The target is a Knr4/Smi1-like domain-containing protein, or possibly one domain of it: MNKNKLINLINENKEPDDFTGGVDERQINLVQDTLNLKLPESYKWFLSNYGSGGLFGVDILGIAKSNIATVIIETESYRNLGINDNLVVIEDIDEYAYCLDTSKMASNECPVIAWDKQTGLDDYNTAENFYEFLYQRLQDAKEAWEEDF

The starting binder is an antibody Fv, with each chain numbered sequentially: VH: DVQLQESGPSLVKPSQTLSLTCSVTGDSVTGFFWSWIRKFPGNRLEYMGYVRYDGSTGYNPSLKSRISITRDTSKNQYYLDLNSVTTEDTATYYCANTRRYYWGQGTLVTVSA VL: DIVLTQSPATLSVTPGNSVSLSCRASQSIYFYLHWYQQKSHESPRLLIKYIFLQNSGIPSRFRGRGRGTRFRLSINSVETEDFGMYFCQQLYTPLLTFGGGTKLEIK

Here is the predicted structure of the unmutated complex.
Amino acid sequence: MNKNKLINLINENKEPDDFTGGVDERQINLVQDTLNLKLPESYKWFLSNYGSGGLFGVDILGIAKSNIATVIIETESYRNLGINDNLVVIEDIDEYAYCLDTSKMASNECPVIAWDKQTGLDDYNTAENFYEFLYQRLQDAKEAWEEDF
Amino acid sequence: DVQLQESGPSLVKPSQTLSLTCSVTGDSVTGFFWSWIRKFPGNRLEYMGYVRYDGSTGYNPSLKSRISITRDTSKNQYYLDLNSVTTEDTATYYCANTRRYYWGQGTLVTVSA
Amino acid sequence: DIVLTQSPATLSVTPGNSVSLSCRASQSIYFYLHWYQQKSHESPRLLIKYIFLQNSGIPSRFRGRGRGTRFRLSINSVETEDFGMYFCQQLYTPLLTFGGGTKLEIK
Repeated sequence: MNKNKLINLINENKEPDDFTGGVDERQINLVQDTLNLKLPESYKWFLSNYGSGGLFGVDILGIAKSNIATVIIETESYRNLGINDNLVVIEDIDEYAYCLDTSKMASNECPVIAWDKQTGLDDYNTAENFYEFLYQRLQDAKEAWEEDF
Repeated sequence: DVQLQESGPSLVKPSQTLSLTCSVTGDSVTGFFWSWIRKFPGNRLEYMGYVRYDGSTGYNPSLKSRISITRDTSKNQYYLDLNSVTTEDTATYYCANTRRYYWGQGTLVTVSA
Repeated sequence: DIVLTQSPATLSVTPGNSVSLSCRASQSIYFYLHWYQQKSHESPRLLIKYIFLQNSGIPSRFRGRGRGTRFRLSINSVETEDFGMYFCQQLYTPLLTFGGGTKLEIK
């Protein structure tokens, strides 16, 4: 389980305003109800503790205390472009959209996939769950950040 | 493709219970919000209520004592029961998933003696 | 309970002209506001999601704007197929509500 490693990595590196701030169960339910799907416990943990944001240039979509929900807007935008209704867009980068694949939920967790913007392919698992995804994403970004510094 | 189809009586007598069925194909009633909406002769829409993916329900307060929404996951159907109808319940009834934007074609129910 | 008030109740327009429809919420619903069209004998058709996001296949002449409690739907250069009823709908709460509707009719 990468959760404890992830918490340590975030706590050791976060600055004010890196994250919008944790939200309550009502706001998490608002995301689930609006997108009409269940979220994995790891991503709900992230919303509850951090809301949205990230480190080292990584920017995880979520919901803020103000009810601004980047995860809703981006997911609904990609649904217009044909992404499967069970995918939740959690990070939008140049070539890919990283998504939770809620169609493969098991034990309250689901894989993270890379949705290819050029081809529309959605069959590449980049992580087995959100904890693993975010930990690896932040570690890779931290290494690149430190090389530039 | 997801399809929703309403079925049930087109004529109901006052004081009786209006019972409608929504049959869903192409998706599962376990995974979504499933709703009933009605359109009155004056073209006003009323959201009647929902059954959620976790089985919980919510009802329009104006209908709360009369309405029941249930589902049968083995048949992939969900249902509307509206008790003690009056002529003011005459409307076109839609089943819908308003979060995924699927609508049935609607069924006119007339409440008349 | 969130009340949506639409105005005007009826809007008469000559095809080719542009119109704007109003929706006001009784409390802030942030960006959780959709616009629907309903023509006679048809099911409601989703036009605009979340104030401004056009649904798939909707012509660009339909545009939304607003925030918080005040919202508008604009139809640029109205076409004959655009006549019918228009509803705003909030989804900030699990119990959805619809506005009273605006009827768009030929002048």

The site combines helical target residues, including L30, D33, T34, I72, I73, E76 and N80, with loop residues such as N36, N67, I68 and D85. The heavy chain initially meets D33, N36 and D85, while the light chain covers the hydrophobic patch around I72. Every structure and binding effect here comes from computation, not measurement. Each mutant is compared with the parent sequence, the best design up to that point.

Light-chain Y50F, in CDR-L2, probably leaves the binder holding the target more tightly, and the mutant becomes the parent sequence. The ring still lies against target T34, I72, I73 and E76, but the hydrogen bond to E76 is gone. A hydroxyl may cost more to bury beside two isoleucines than that bond repays.

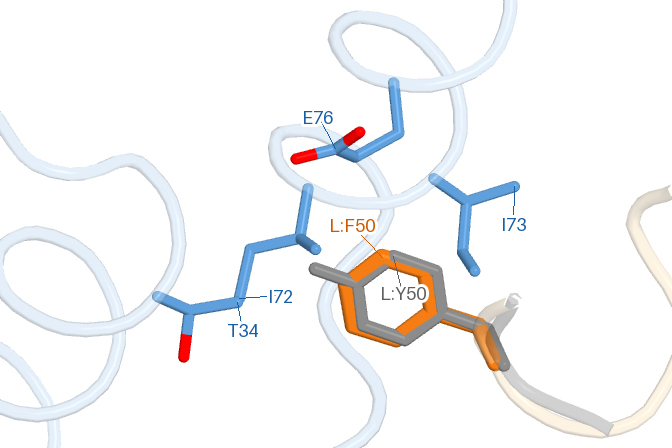
Light-chain Y50F with target T34, I72, I73 and E76, showing the old side chain in gray, the new in orange and target residues in blue. These views use one predicted model apiece and draw its polar contacts as dashes; the text counts only contacts that most of the models share.

Light-chain L91F with P94F, both in CDR-L3, is predicted to fall far below the parent sequence and is discarded. The original residues only graze the target, whereas the new rings rest on its T34 and D33, respectively. The added contact does not explain the decline, although replacing a proline may disturb the loop.

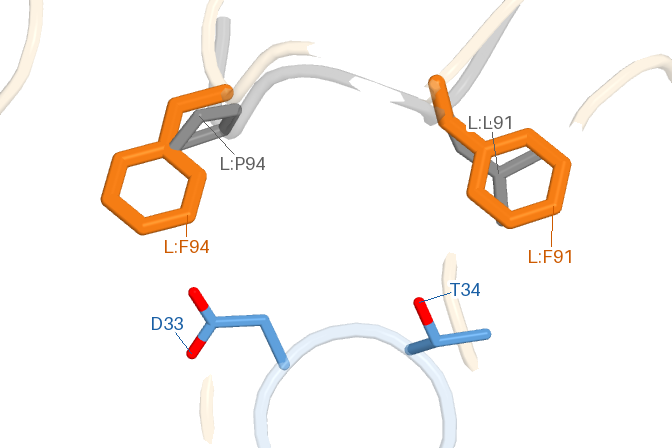
Light-chain L91F and P94F with target D33 and T34.

With light-chain Y30S in CDR-L1 and L53R in CDR-L2, the predicted hold is looser, so neither is kept. Y30 lies against target S66 and N67, and L53 against target E76 and S77, but both replacements merely brush the surface. Lost packing at either position could be responsible.

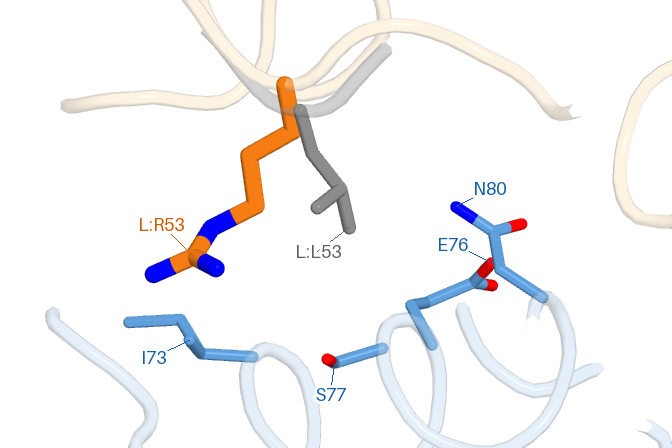
Light-chain L53R with target I73, E76, S77 and N80.

Heavy-chain F32G in CDR-H1, together with light-chain L53N, probably weakens binding, and the parent sequence stands. The phenylalanine spans target Q32, D33 and N36 through K38, whereas glycine hardly reaches N36. Light-chain N53 makes no stable contact, so the mutant again seems to give up useful packing in two places.

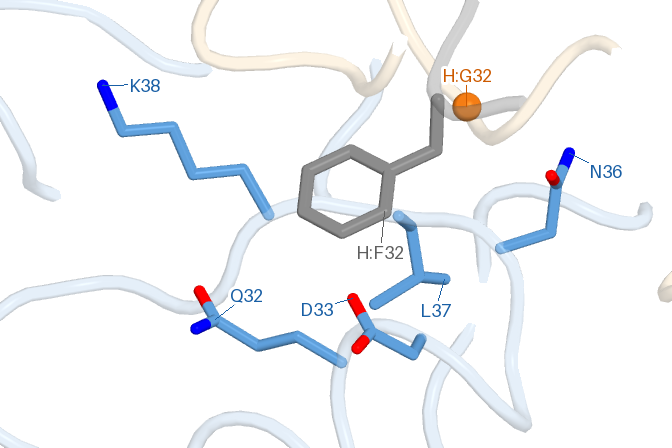
Heavy-chain F32G with target Q32, D33, N36, L37 and K38.

Prediction places heavy-chain R52A (CDR-H2) with R100S (CDR-H3) below the parent sequence, which is retained. Alanine loses the salt bridge to target D33. Serine hydrogen-bonds to target N36 but gives up arginine's contacts with D85 and N86, probably because it is too short.

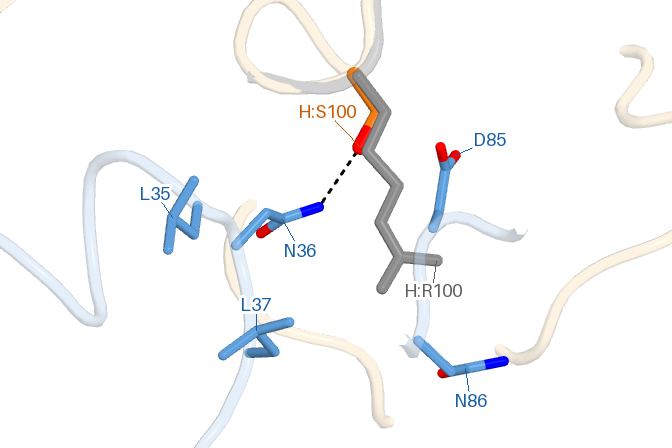
Heavy-chain R100S with target L35, N36, L37, D85 and N86.

The predicted hold of light-chain F50R is far looser than that of the parent sequence, and it is dropped. No reliable binding arrangement emerges. Although target E76 offers an opposite charge, arginine presumably cannot replace an aromatic ring against target I72 and I73.

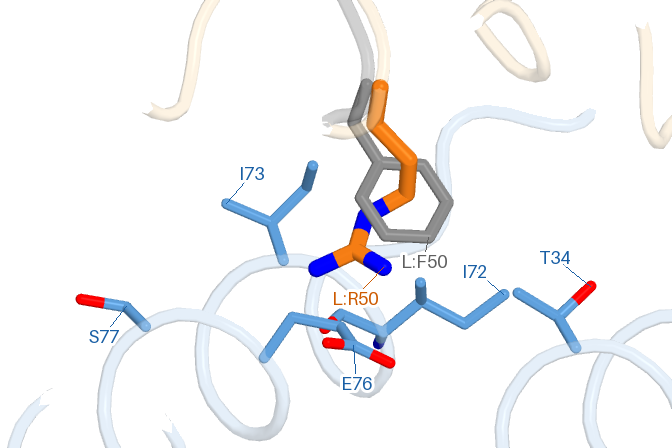
Light-chain F50R laid onto the earlier design's pose, with target T34, I72, I73, E76 and S77.

Light-chain Y30I with I51V, in CDR-L2, probably tightens binding, and this mutant becomes the parent sequence. I30 keeps the contact with target N67 but not S66, and neighboring light-chain F31 gains packing on target I68. Position 51 has no stable contact before or after. A compact hydrophobic residue may suit position 30, but the two mutations are not separated.

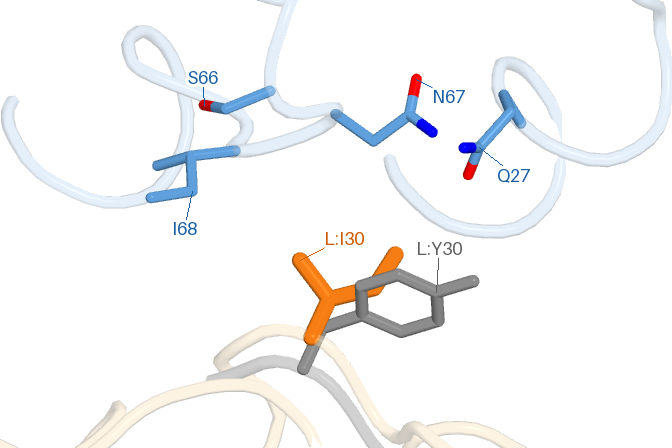
Light-chain Y30I with target Q27, S66, N67 and I68.

Heavy-chain Y53L, in CDR-H2, is predicted to be about level with the parent sequence and is not adopted. Leucine loses the tyrosine's packing on target K38 and gains nothing, suggesting that this contact contributes little.

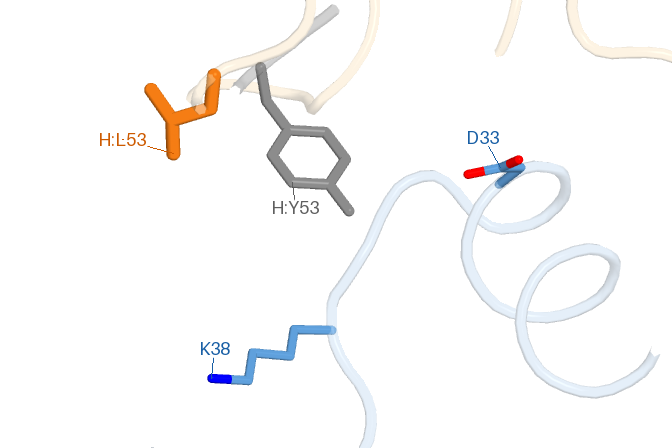
Heavy-chain Y53L with target D33 and K38.

Judged against the parent sequence, the light-chain reversion F50Y has a looser predicted hold, so F50 stays. Tyrosine regains the hydrogen bond to target E76 and packs on I73, while heavy-chain R99 loses its bond to the backbone of target D33. Phenylalanine thus outperforms tyrosine in a second background.

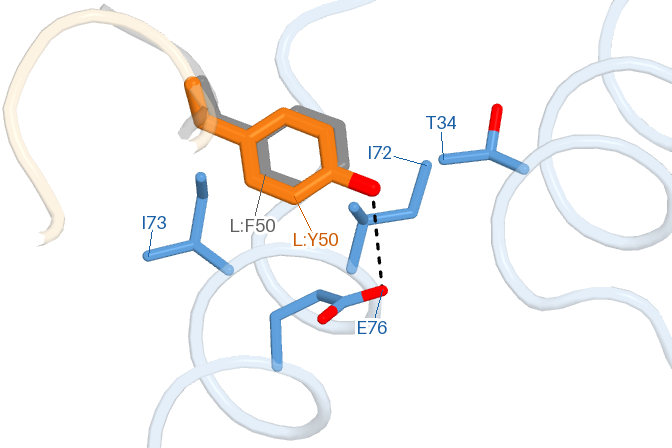
Light-chain F50Y with target T34, I72, I73 and E76.

Heavy-chain F32R, R52Y and R99F (CDR-H3), combined with light-chain F50Y, probably weaken binding greatly and are rejected. The antibody adopts a different pose. Heavy-chain R32 pairs with target E76, F99 meets target I68 and I73, and light-chain Y50 bonds to target E74. The heavy-chain bonds from positions 52 and 99 to target D33 disappear, but no single mutation can be blamed.

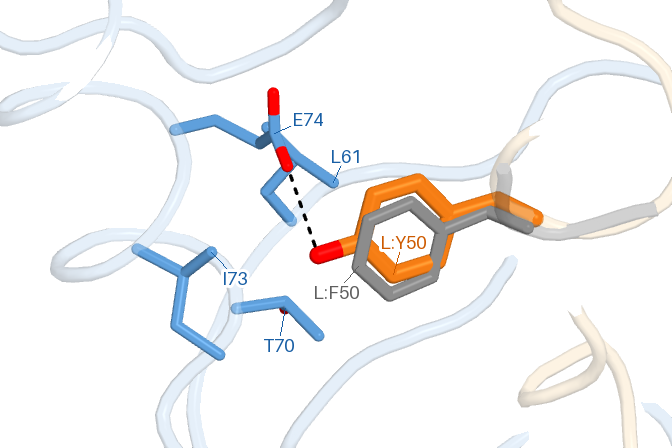
Light-chain F50Y with target L61, T70, I73 and E74, the old binder laid onto the new pose.

Heavy-chain G31N (CDR-H1), R52Y and Y53L, with light-chain S28D (CDR-L1), are predicted to rank above the parent sequence, and all four are carried forward. Heavy-chain Y52 replaces the salt bridge to target D33 with a hydrogen bond and ring packing. Heavy-chain N31 only grazes target N36, while heavy-chain L53 and light-chain D28 make no stable contact. Heavy-chain F33 and R99 lose hydrogen bonds. Y52 is a plausible source of the gain, though its effect is not isolated.

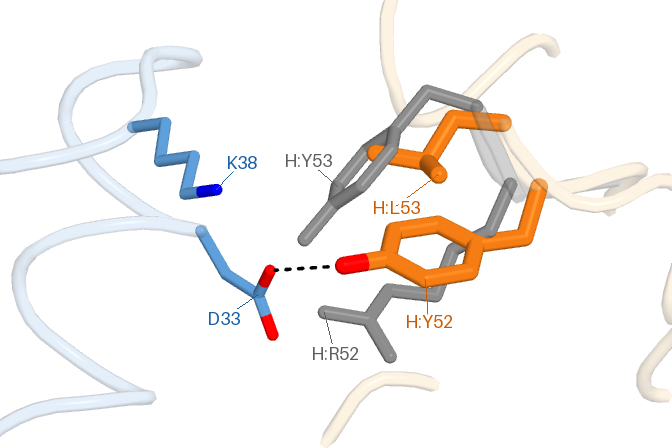
Heavy-chain R52Y and Y53L with target D33 and K38.

With heavy-chain F33Y (CDR-H1) and light-chain I30D, F50Y and N55E (CDR-L2), the predicted hold is far looser, and the mutant is discarded. It has no dependable pose. Polar groups are added at three packing positions, which in the parent sequence face target D33, N67 and I68, and the I72 patch. Two new negative charges may also suit this acidic target poorly.

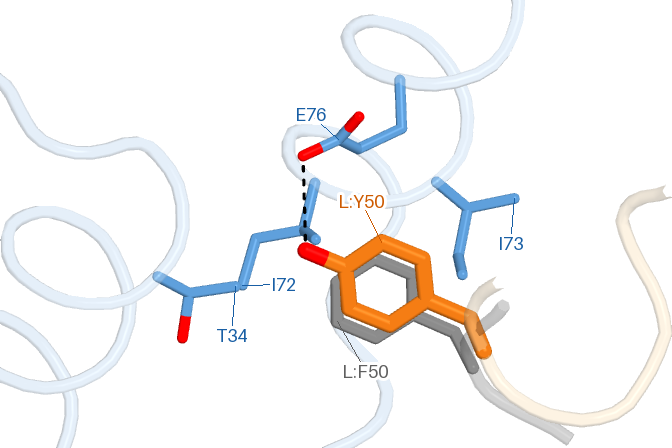
Light-chain F50Y with target T34, I72, I73 and E76.

Heavy-chain R100N with light-chain F50V, L53I and S56E (CDR-L2) probably binds much less tightly and is not kept. The pose shifts, and both light-chain V50 and I53 leave target E76 for I73. Light-chain position 56 loses target N80, and the heavy chain loses its salt bridge to target D85 along with contacts to D33. Any of these losses could contribute.

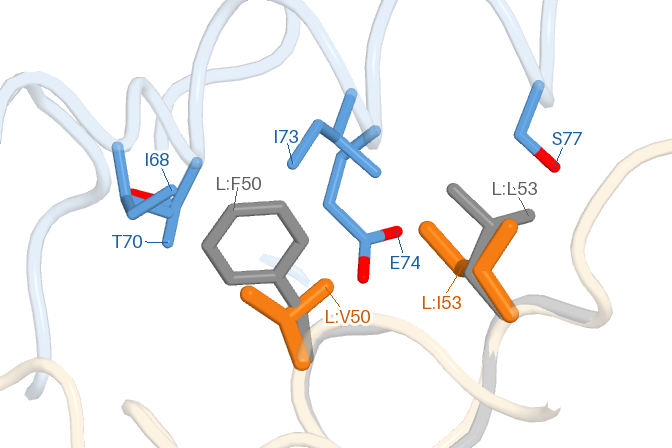
Light-chain F50V and L53I with target I68, T70, I73, E74 and S77, the old binder laid onto the new pose.

Prediction puts heavy-chain F32N, F33R, Y52N and R100V far below the parent sequence, which remains. N32 hydrogen-bonds to target N36, and R33 forms a salt bridge with target D33. However, three aromatic rings are removed from around D33, and V100 no longer reaches target D85. The new polar bonds apparently fail to compensate.

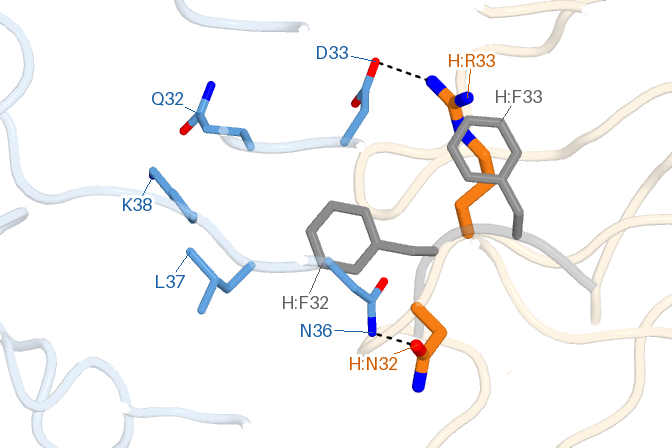
Heavy-chain F32N and F33R with target Q32, D33, N36, L37 and K38.

Heavy-chain F32R and L53Y, with light-chain D28S and I30Y, give a looser predicted hold and are set aside. Heavy-chain R32 gains a salt bridge to target D33, but R100 loses its own to target D85. Light-chain Y30 and F31 both lack the parent sequence's packing on target I68, while the other two mutated positions still make no stable contact. The losses seem to outweigh the new charge pair.

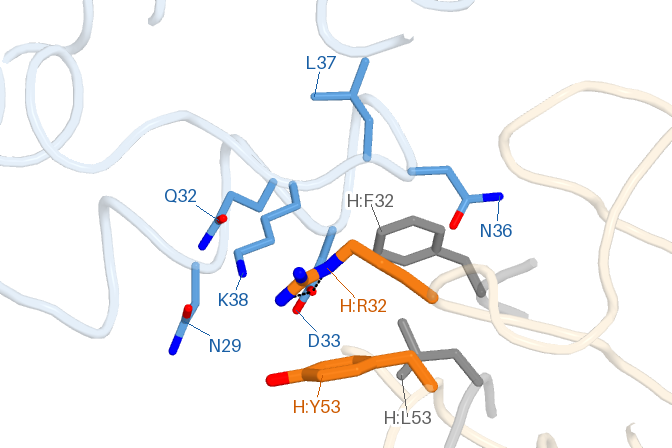
Heavy-chain F32R and L53Y with target N29, Q32, D33, N36, L37 and K38.

Light-chain I30H with Q54H, in CDR-L2, probably weakens binding greatly and is rejected. H54 preserves the backbone hydrogen bond to target N80. H30 gains hydrogen bonds to target S66 and N67 but loses I68, and light-chain F31 loses target I72. Hydrophobic packing may matter more here than extra hydrogen bonds.

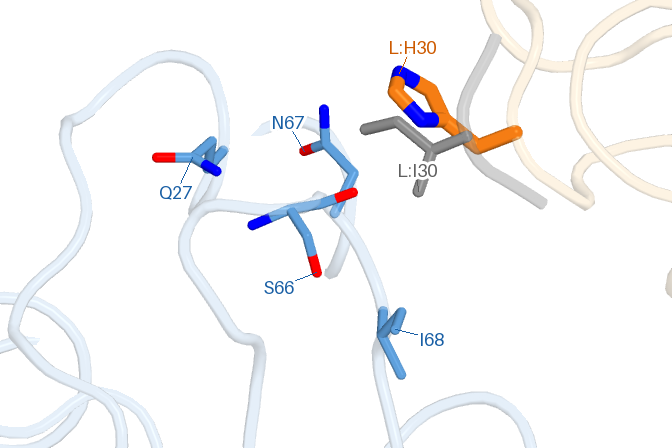
Light-chain I30H with target Q27, S66, N67 and I68.

Heavy-chain R99I with light-chain I30D is predicted to fall far below the parent sequence and is dropped. No trustworthy pose is found. R99 only skirts the target, whereas I30 lies against target N67 and I68. Both mutants containing I30D lack a reliable pose, which casts suspicion on the aspartate without isolating it.

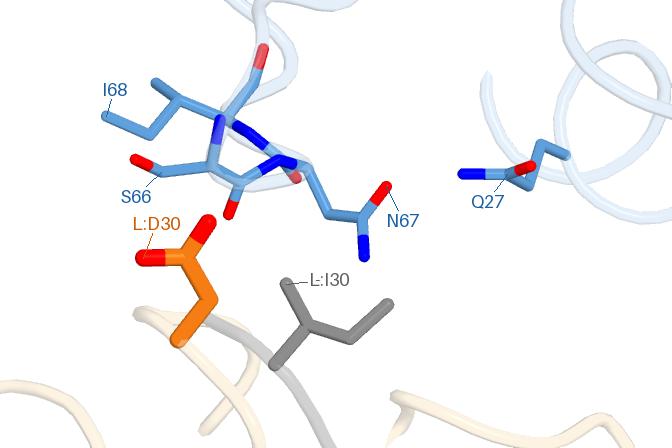
Light-chain I30D with target Q27, S66, N67 and I68.

The best design overall carries heavy-chain G31N, R52Y and Y53L and light-chain S28D, Y30I, Y50F and I51V. Its interface is modelled with confidence, and it is predicted to bind far better than the start: VH: DVQLQESGPSLVKPSQTLSLTCSVTGDSVTNFFWSWIRKFPGNRLEYMGYVYLDGSTGYNPSLKSRISITRDTSKNQYYLDLNSVTTEDTATYYCANTRRYYWGQGTLVTVSA VL: DIVLTQSPATLSVTPGNSVSLSCRASQDIIFYLHWYQQKSHESPRLLIKFVFLQNSGIPSRFRGRGRGTRFRLSINSVETEDFGMYFCQQLYTPLLTFGGGTKLEIK

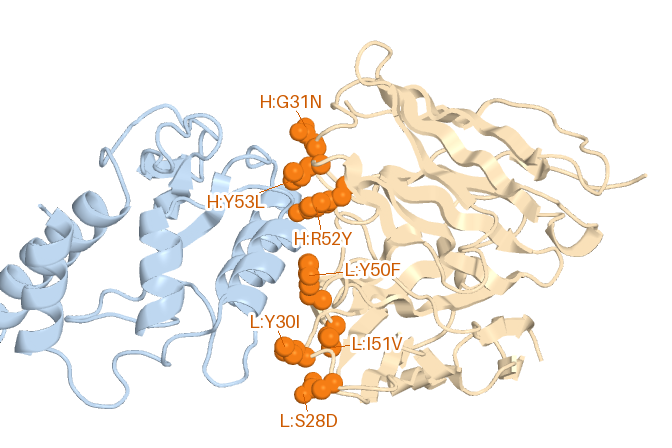
The final complex, with the target in pale blue, the binder in pale orange and side chains that differ from the start as orange spheres.

The predictions favor hydrophobic light-chain side chains over target L30, I68, I72 and I73. The clearest preference is phenylalanine at position 50, ahead of tyrosine and far ahead of arginine. Around it, the best design has aromatic F31, Y32 and Y92 and aliphatic I30 and L53, with K49 supplying a salt bridge to target E76. On the heavy chain, the favored arrangement places aromatic F32, F33 and Y52 around target D33 and a long, positive R100 at target D85, although this evidence comes from combined mutations. Heavy-chain position 53 tolerates either tyrosine or leucine.

The predictions disfavor mutants with polar residues at light-chain 30 or 53, shorter side chains at heavy-chain 100, or paired phenylalanines at light-chain 91 and 94. Above all, they argue against trading established packing for an extra hydrogen bond or salt bridge.